# Fitting a minibinder to a helix and a strand edge

An exposed strand edge beside a nonpolar patch poses a double chemical problem. The backbone needs hydrogen-bond partners in the proper geometry, while the neighbouring leucines and valines need cover that leaves nearby charges solvated or paired. This site on the Halobacterial output domain-containing protein from Natronosalvus posed both problems to a 68-residue minibinder. All structures and binding effects described here were inferred by computation, not measured.

Target sequence: MSHRSPTDRLVRAGGTADRPIYYDDRRGTYHTWYDGGTYEPVTTAVLMGVSTALEADLETLEPLATAIDPEALDDLFTRSVRSRSRARARTNALVVSFEYAECGIRIHESGEIVIDPR

Starting binder: QSLAEAVMKLLKNAEKNGNKVIIELRSEDNPRVFFFSPDSKNTKEIKERLKELIREIEEEEEEEEEEQ

Folding the sequences together gives this model.
């Protein structure tokens, strides 16, 4: 077998049972997911993922607001996730990328967050 | 609130704070990537191009709703 699914190579790196954080040692990236719910917005997932990737306590990280508007990010990905669930398979797939805490952050409309600490 | 409003709010904040944000909008036929940098000399032009693209996407969504 020459190829494996990317999920076959992911190693649990942190998070909770409900929101696990995985590491891909081939790419050097961390992966987590969000659902955009009222109490578990995309910004929470980003913060938890970066805390895991940097092995840093949340209180030591610079505020997310210095890198991107957290309310706008939550609004964007809550609505986009809901909109894609029906007859919008042909619509554009949104990806937002930015730098935060010296990590590259990539947020997919599909629900995936990729954190690159390099 | 519309897709365009949410994206423009994000970019307004990035411009105010001097932060880079990359917006990628992919479709089956026309993948489009927008790089936003507040240090760019073309910031206003990039925002206008992004607005035009988002309006086109919103018009497509309206047409799909009318087909029902």
């Amino acid at each position: 077998m020459s190829h494996r699914s990317p999920t076959d190579r992911l190693v649990r790196a942190g998070g909770t049972a409900d929101r696990p954080i995985y590491y891909d040692d081939r790419r050097g990236t961390y992966h987590t997911w969000y659902d955009g719910g009222t109490y578990e917005p995309v910004t929470t997932a980003v913060l938890m993922g970066v805390s895991t990737a940097l092995e840093a306590d949340l209180e030591t990280l610079e505020p997310l607001a210095t890198a991107i508007d957290p309310e706008a990010l939550d609004d964007l990905f809550t609505r986009s996730v809901r909109s894609r669930s029906r007859a919008r398979a042909r619509t554009n797939a949104l990806v937002v990328s930015f730098e935060y805490a010296e990590c590259g952050i990539r947020i997919h409309e599909s629900g995936e967050i990729v954190i690159d600490p390099r | 609130q519309s897709l365009a409003e949410a994206v423009m709010k994000l970019l307004k904040n990035a411009e105010k704070n001097g932060n880079k944000v990359i917006i990628e909008l992919r479709s089956e036929d026309n993948p489009r990537v927008f790089f936003f940098s507040p240090d760019s000399k073309n910031t206003k032009e990039i925002k206008e191009r992004l607005k035009e693209l988002i309006r086109e996407i919103e018009e497509e969504e309206e047409e799909e709703e009318e087909e029902q």

The binder's first helix lay against target I68, A72, L73 and L76, and its first strand paired with the target strand from A93 to S97. Its second helix reached target R88 and N92. Each step mutated the template, meaning the best design so far. Below, residues belong to the binder unless assigned to the target.

## The helices and their polar rim

Step 1, V7I/E64V, scored level with the starting template. On the first helix, isoleucine only grazed target L76, as valine had. On the second, V64 gave up the salt bridge to target R88, while elsewhere V21 settled against target I68. The ion pair seemed dispensable, though offsetting effects could not be excluded. Like every tie, this left the template unchanged.

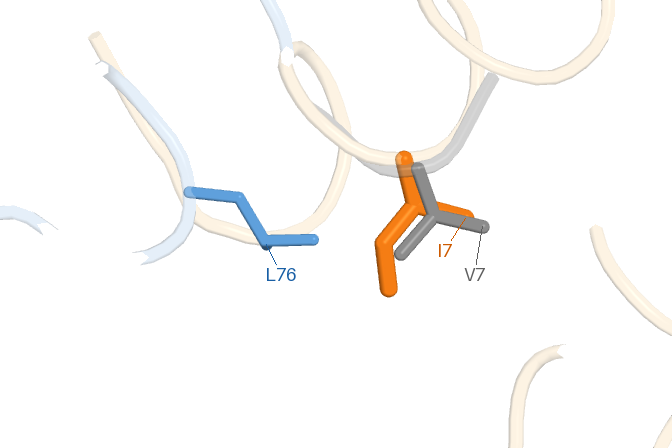
V7I beside target L76, with the old side chain gray, the new one orange and target residues blue. The close-ups each come from a single predicted structure, whose polar contacts are dashed; a bond that most other predictions lack is treated as absent in the text.

In step 2, K9I was predicted to bind about as well as the template. K9, on the first helix, had rested on target A72 and formed a salt bridge with target D75; isoleucine merely brushed that alanine. Exposed ion pairs compete with water, which may explain why losing this one cost so little.

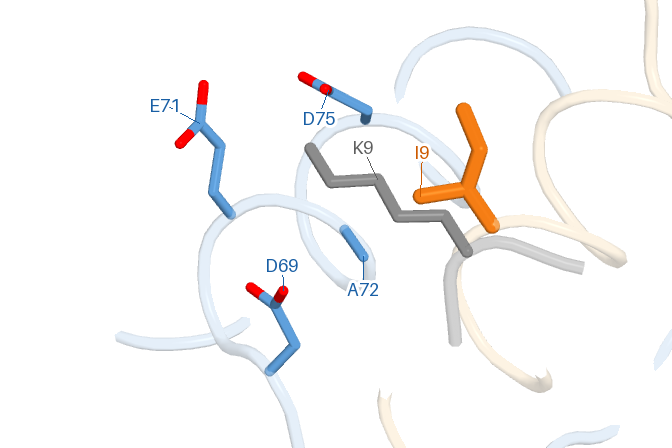
K9I with target D69, E71, A72 and D75.

Step 3, N13K/I57T, left predicted binding essentially unchanged. Lysine still leaned on target D69 but lacked the asparagine's hydrogen bond to its backbone. On the second helix, threonine lost the isoleucine's contact with target N92. Neither interaction appeared essential.

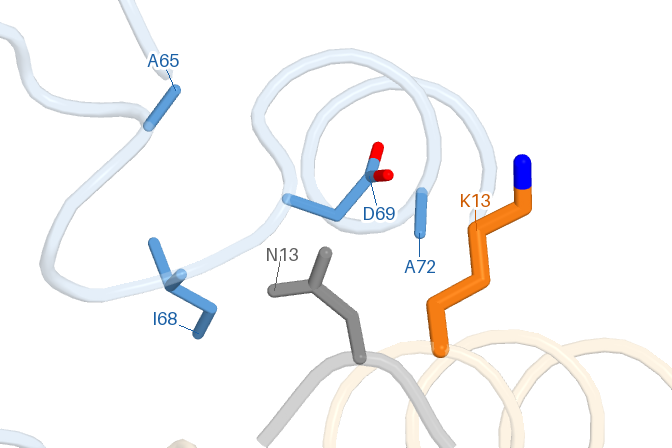
N13K near target A65, I68, D69 and A72.

## The nonpolar patch and the strand edge

L3F/V21P, in step 4, was predicted to weaken binding greatly. L3, early in the first helix, had only skimmed target L76, and V21, on the first strand, had lightly touched target I68, V96 and S97. The variant could not be placed reliably on the target. Proline lacks an amide hydrogen and restricts the backbone, so it may have distorted the pairing strand, but the bulkier F3 could also have contributed.

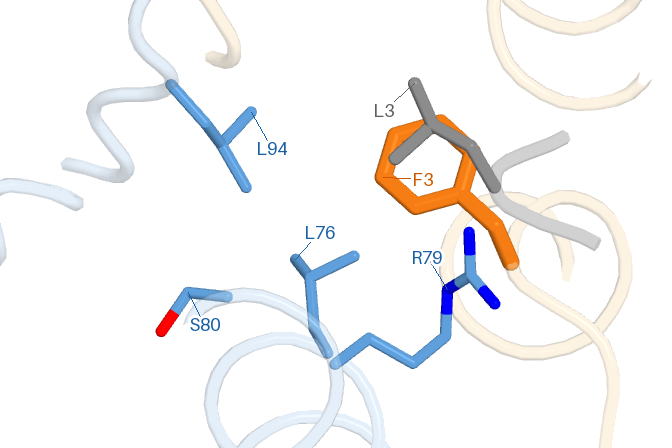
L3F with target L76, R79, S80 and L94.

Step 5, L10K, scored far below the template. L10 had projected from the first helix into the patch formed by target I68, A72 and L73. With lysine there, no dependable bound arrangement emerged. The likely cause was the cost of stripping water from a charge and burying it among nonpolar groups.

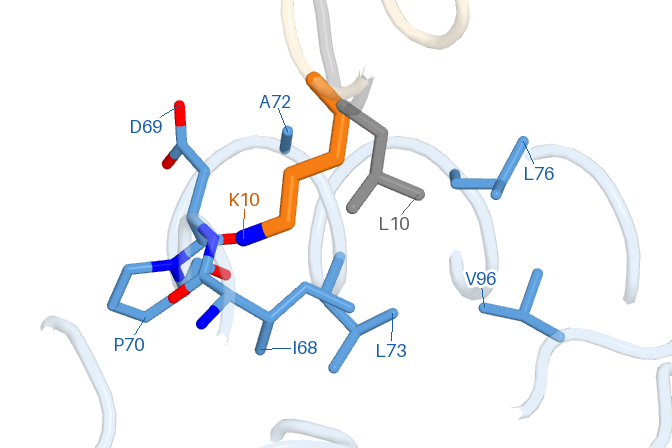
L10K laid onto the earlier design's pose, among target I68, A72, L73, L76 and V96.

For step 6, N19R/E64M, predicted binding held steady. In the loop before the first strand, N19 had hydrogen-bonded to the backbone of target T66 and A67. Arginine kept the bond to the threonine and still lay against the alanine. M64 traded the salt bridge for glancing contact with target A87, R88 and R90, again suggesting that E64 added little.

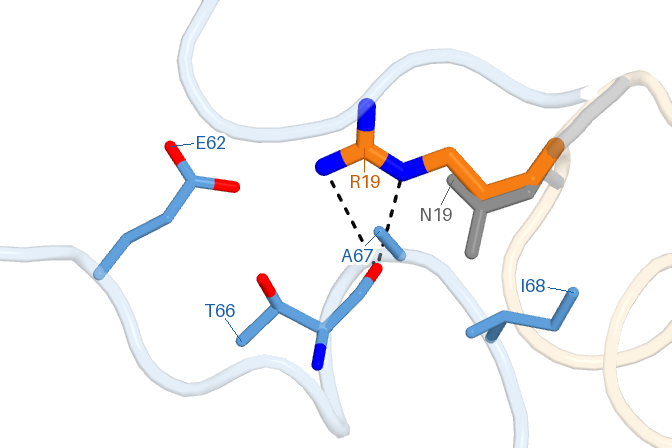
N19R beside target E62, T66, A67 and I68.

Step 7, I22Y/R26T, scored on a par with the template. Both strand positions kept their backbone hydrogen bonds, Y22 to target S97 and T26 to target A93. Strand pairing uses main-chain atoms, which probably let it accommodate such different side chains.

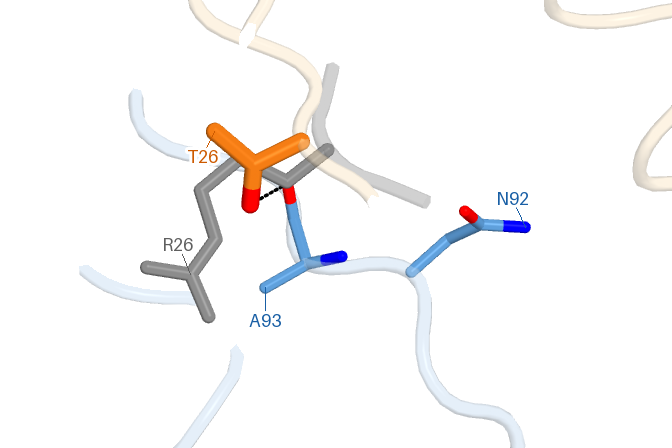
R26T next to target N92 and A93.

V21L, in step 8, was predicted neither to improve nor to impair binding. Leucine, like valine, only skirted target I68, V96 and S97, so the extra carbon found no closer fit.

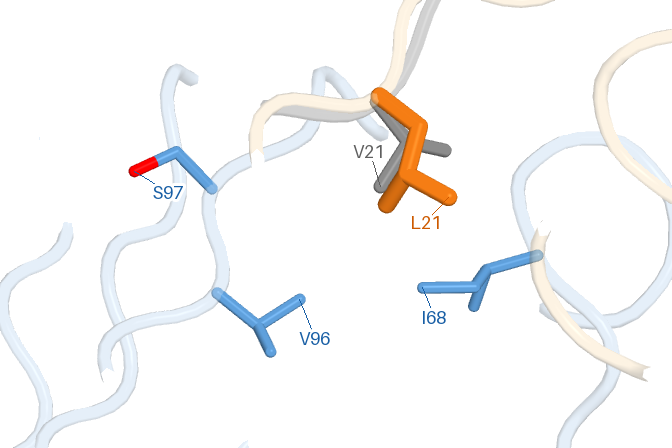
V21L with target I68, V96 and S97.

In step 9, L3D scored about the same as the template. Aspartate sat more firmly against target L76 than leucine had and formed a salt bridge with target R79. The added contacts brought no clear benefit, perhaps because the ion pair only repaid the cost of partly desolvating its charges.

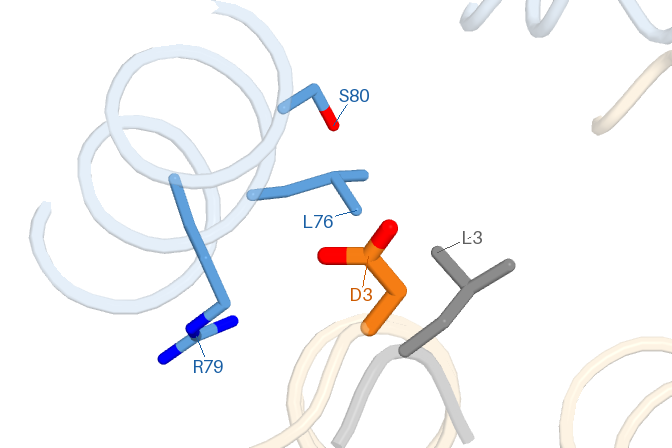
L3D near target L76, R79 and S80.

Step 10, L10V/I23V, was predicted to bind much as the template did. V10 still met target I68 and A72, and touched target L76 in place of L73. On the strand, V23 loosened the contact with target V96, while V21 closed against target I68. Set beside L10K, this suggested that nonpolar character mattered more at position 10 than exact size.

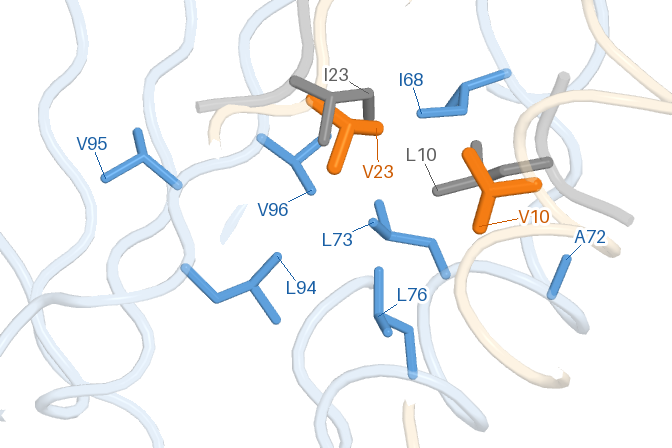
L10V/I23V with target I68, A72, L73, L76 and V96.

Step 11, L10D/K20V, was predicted to impair binding severely. Aspartate replaced the leucine that had filled the nonpolar patch, and valine replaced a loop lysine that had only grazed target S97 and F98. The model gave no trustworthy placement. A penalty for burying charge at position 10 would agree with L10K, although the share due to K20V was not isolated.

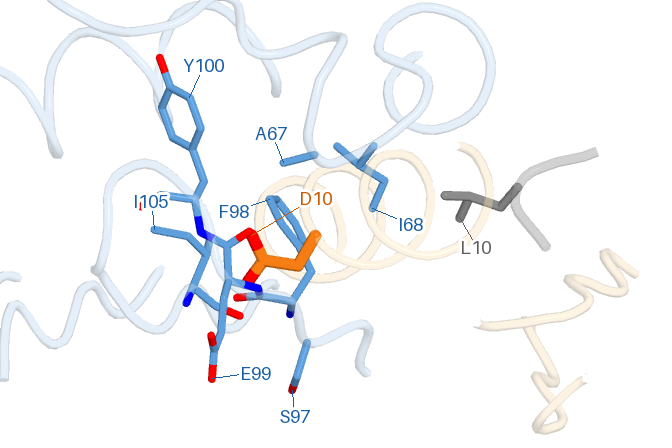
L10D laid onto the earlier design's pose, with target A67, I68, S97 and F98.

## The loop and the ends of the strand

In step 12, N19E/K20L was predicted to bind far worse than the template. N19 had donated hydrogen bonds to the backbone of target T66 and A67, with K20 at the fringe of the interface; the variant's contacts could not be assigned with confidence. Unlike asparagine and the tolerated arginine, a glutamate side chain cannot donate to backbone carbonyls, which offered one explanation. Losing K20, as in step 11, offered another.

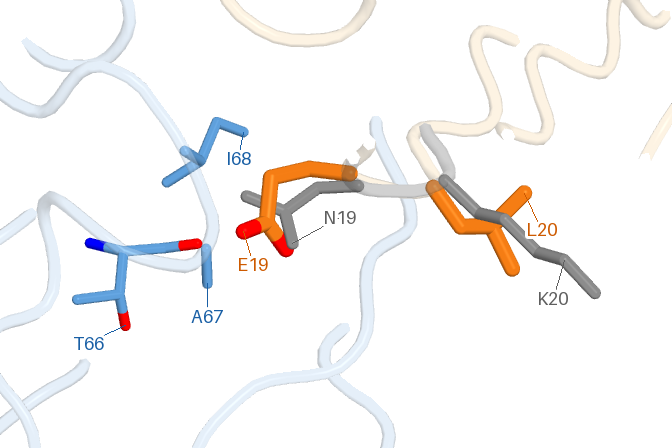
N19E/K20L beside target T66, A67 and I68.

Step 13, N13A/R26E, was predicted to strengthen binding and became the template. A13 stayed against target D69 without the former hydrogen bond, and N19 lost its bond to target A67. E26 kept the backbone pairing with target A93, extended it to target N92, rested on target V95 and formed a salt bridge with target R106. Swapping a positive charge for a negative one near that arginine plausibly helped, but neither mutation was tested alone.

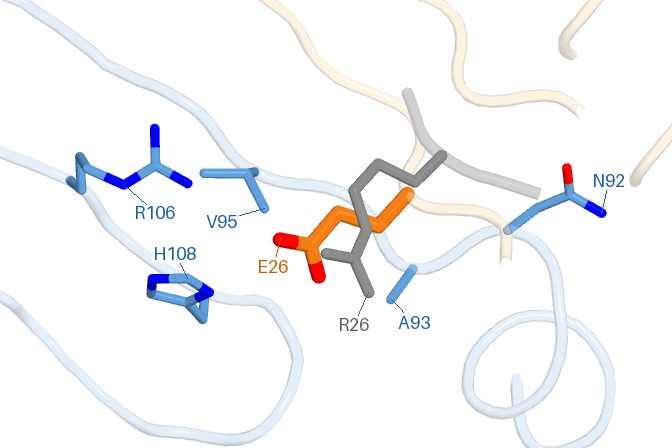
R26E with target N92, A93, V95, R106 and H108.

## The amino terminus and the first helix

Q1L, in step 14, scored below the new template and was dropped. The backbone of Q1 had hydrogen-bonded to target R84, whereas leucine lay against target D75 instead. A nonpolar contact with a charged residue was probably a poor exchange for that bond.

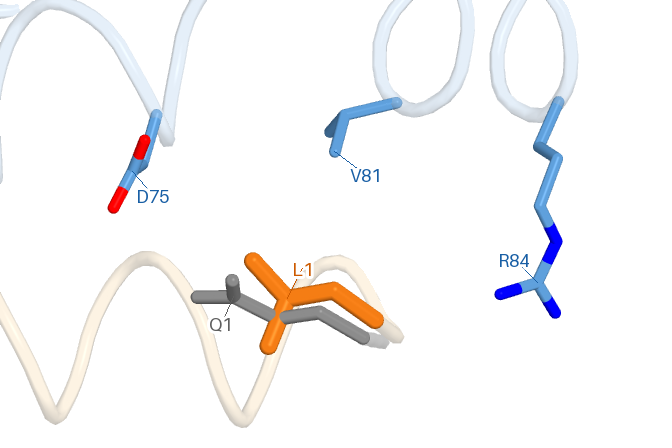
Q1L near target D75, V81 and R84.

A6L, in step 15, was predicted to improve binding and was carried forward alongside N13A/R26E. Alanine had reached only target L76, whereas leucine covered target D75 as well, and L10 regained its original contact with target L73. The longer side chain probably filled spare room between the helices and shielded more nonpolar surface from water.

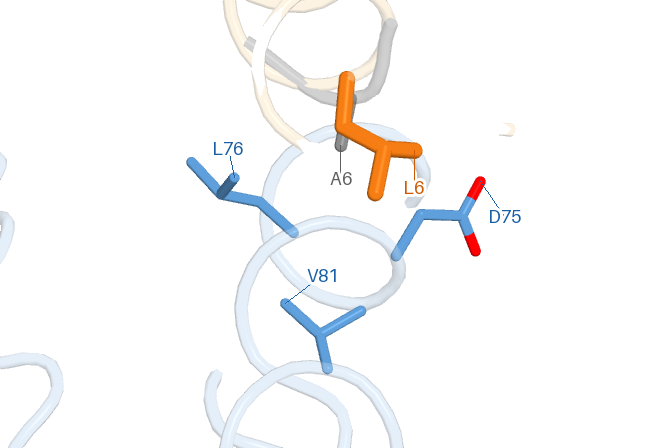
A6L beside target D75, L76 and V81.

Step 16, K9R/A13F, was predicted to weaken binding relative to that template and was not kept. R9 preserved the lysine's contacts with target A72 and D75, and F13 spread from target D69 onto target A65 and I68. Elsewhere, V21 met target I68 and the second helix engaged target R90, but V7 left target L76 and E26 lost its backbone bond to target N92. The larger side chains may have shifted the whole binder, though the contacts did not single out either mutation.

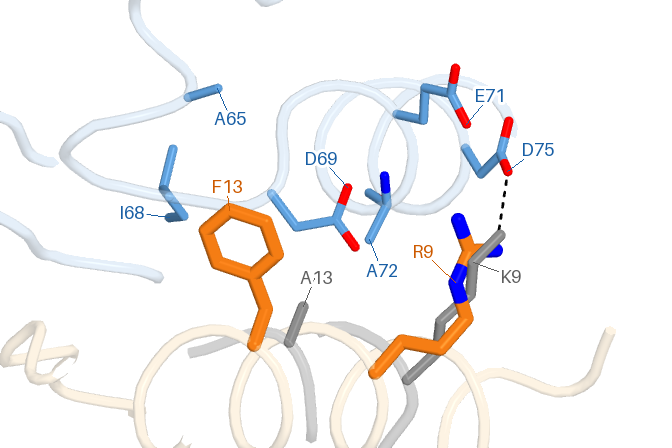
K9R/A13F with target A65, I68, D69, A72 and D75.

## The whole interface

The best design carried A6L/N13A/R26E. It scored far above the starting binder, and its interface was modelled with confidence.

Final binder: QSLAELVMKLLKAAEKNGNKVIIELESEDNPRVFFFSPDSKNTKEIKERLKELIREIEEEEEEEEEEQ

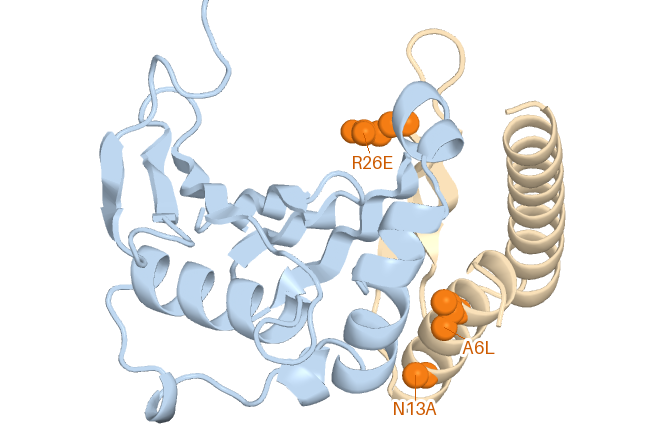
The final complex, with the target pale blue, the binder pale orange and side chains that differ from the start as orange spheres.

The predictions favored a nonpolar helix face over target I68, A72, L73 and L76. Leucine at position 6 served better than alanine, and position 10 accepted leucine or valine. Position 13 held a small alanine in the best design.

Along the strand, they favored intact backbone pairing through positions 22, 24 and 26, with nonpolar side chains at 23 and 25 covering target V96 and L94. Glutamate appeared to suit the neighbourhood of target R106, although in the final model E24 held that salt bridge and E26 no longer did. In the loop, asparagine or arginine at position 19 supplied a hydrogen-bond donor for the backbone of target T66.

The predictions argued against charge at position 10 and leucine in place of Q1. Paired mutations also cast suspicion on proline in the strand, glutamate at 19, nonpolar replacements for K20 and aromatic bulk at 3 or 13. Salt bridges at the rim, from positions 3, 9 and 64, came and went with little change in predicted binding.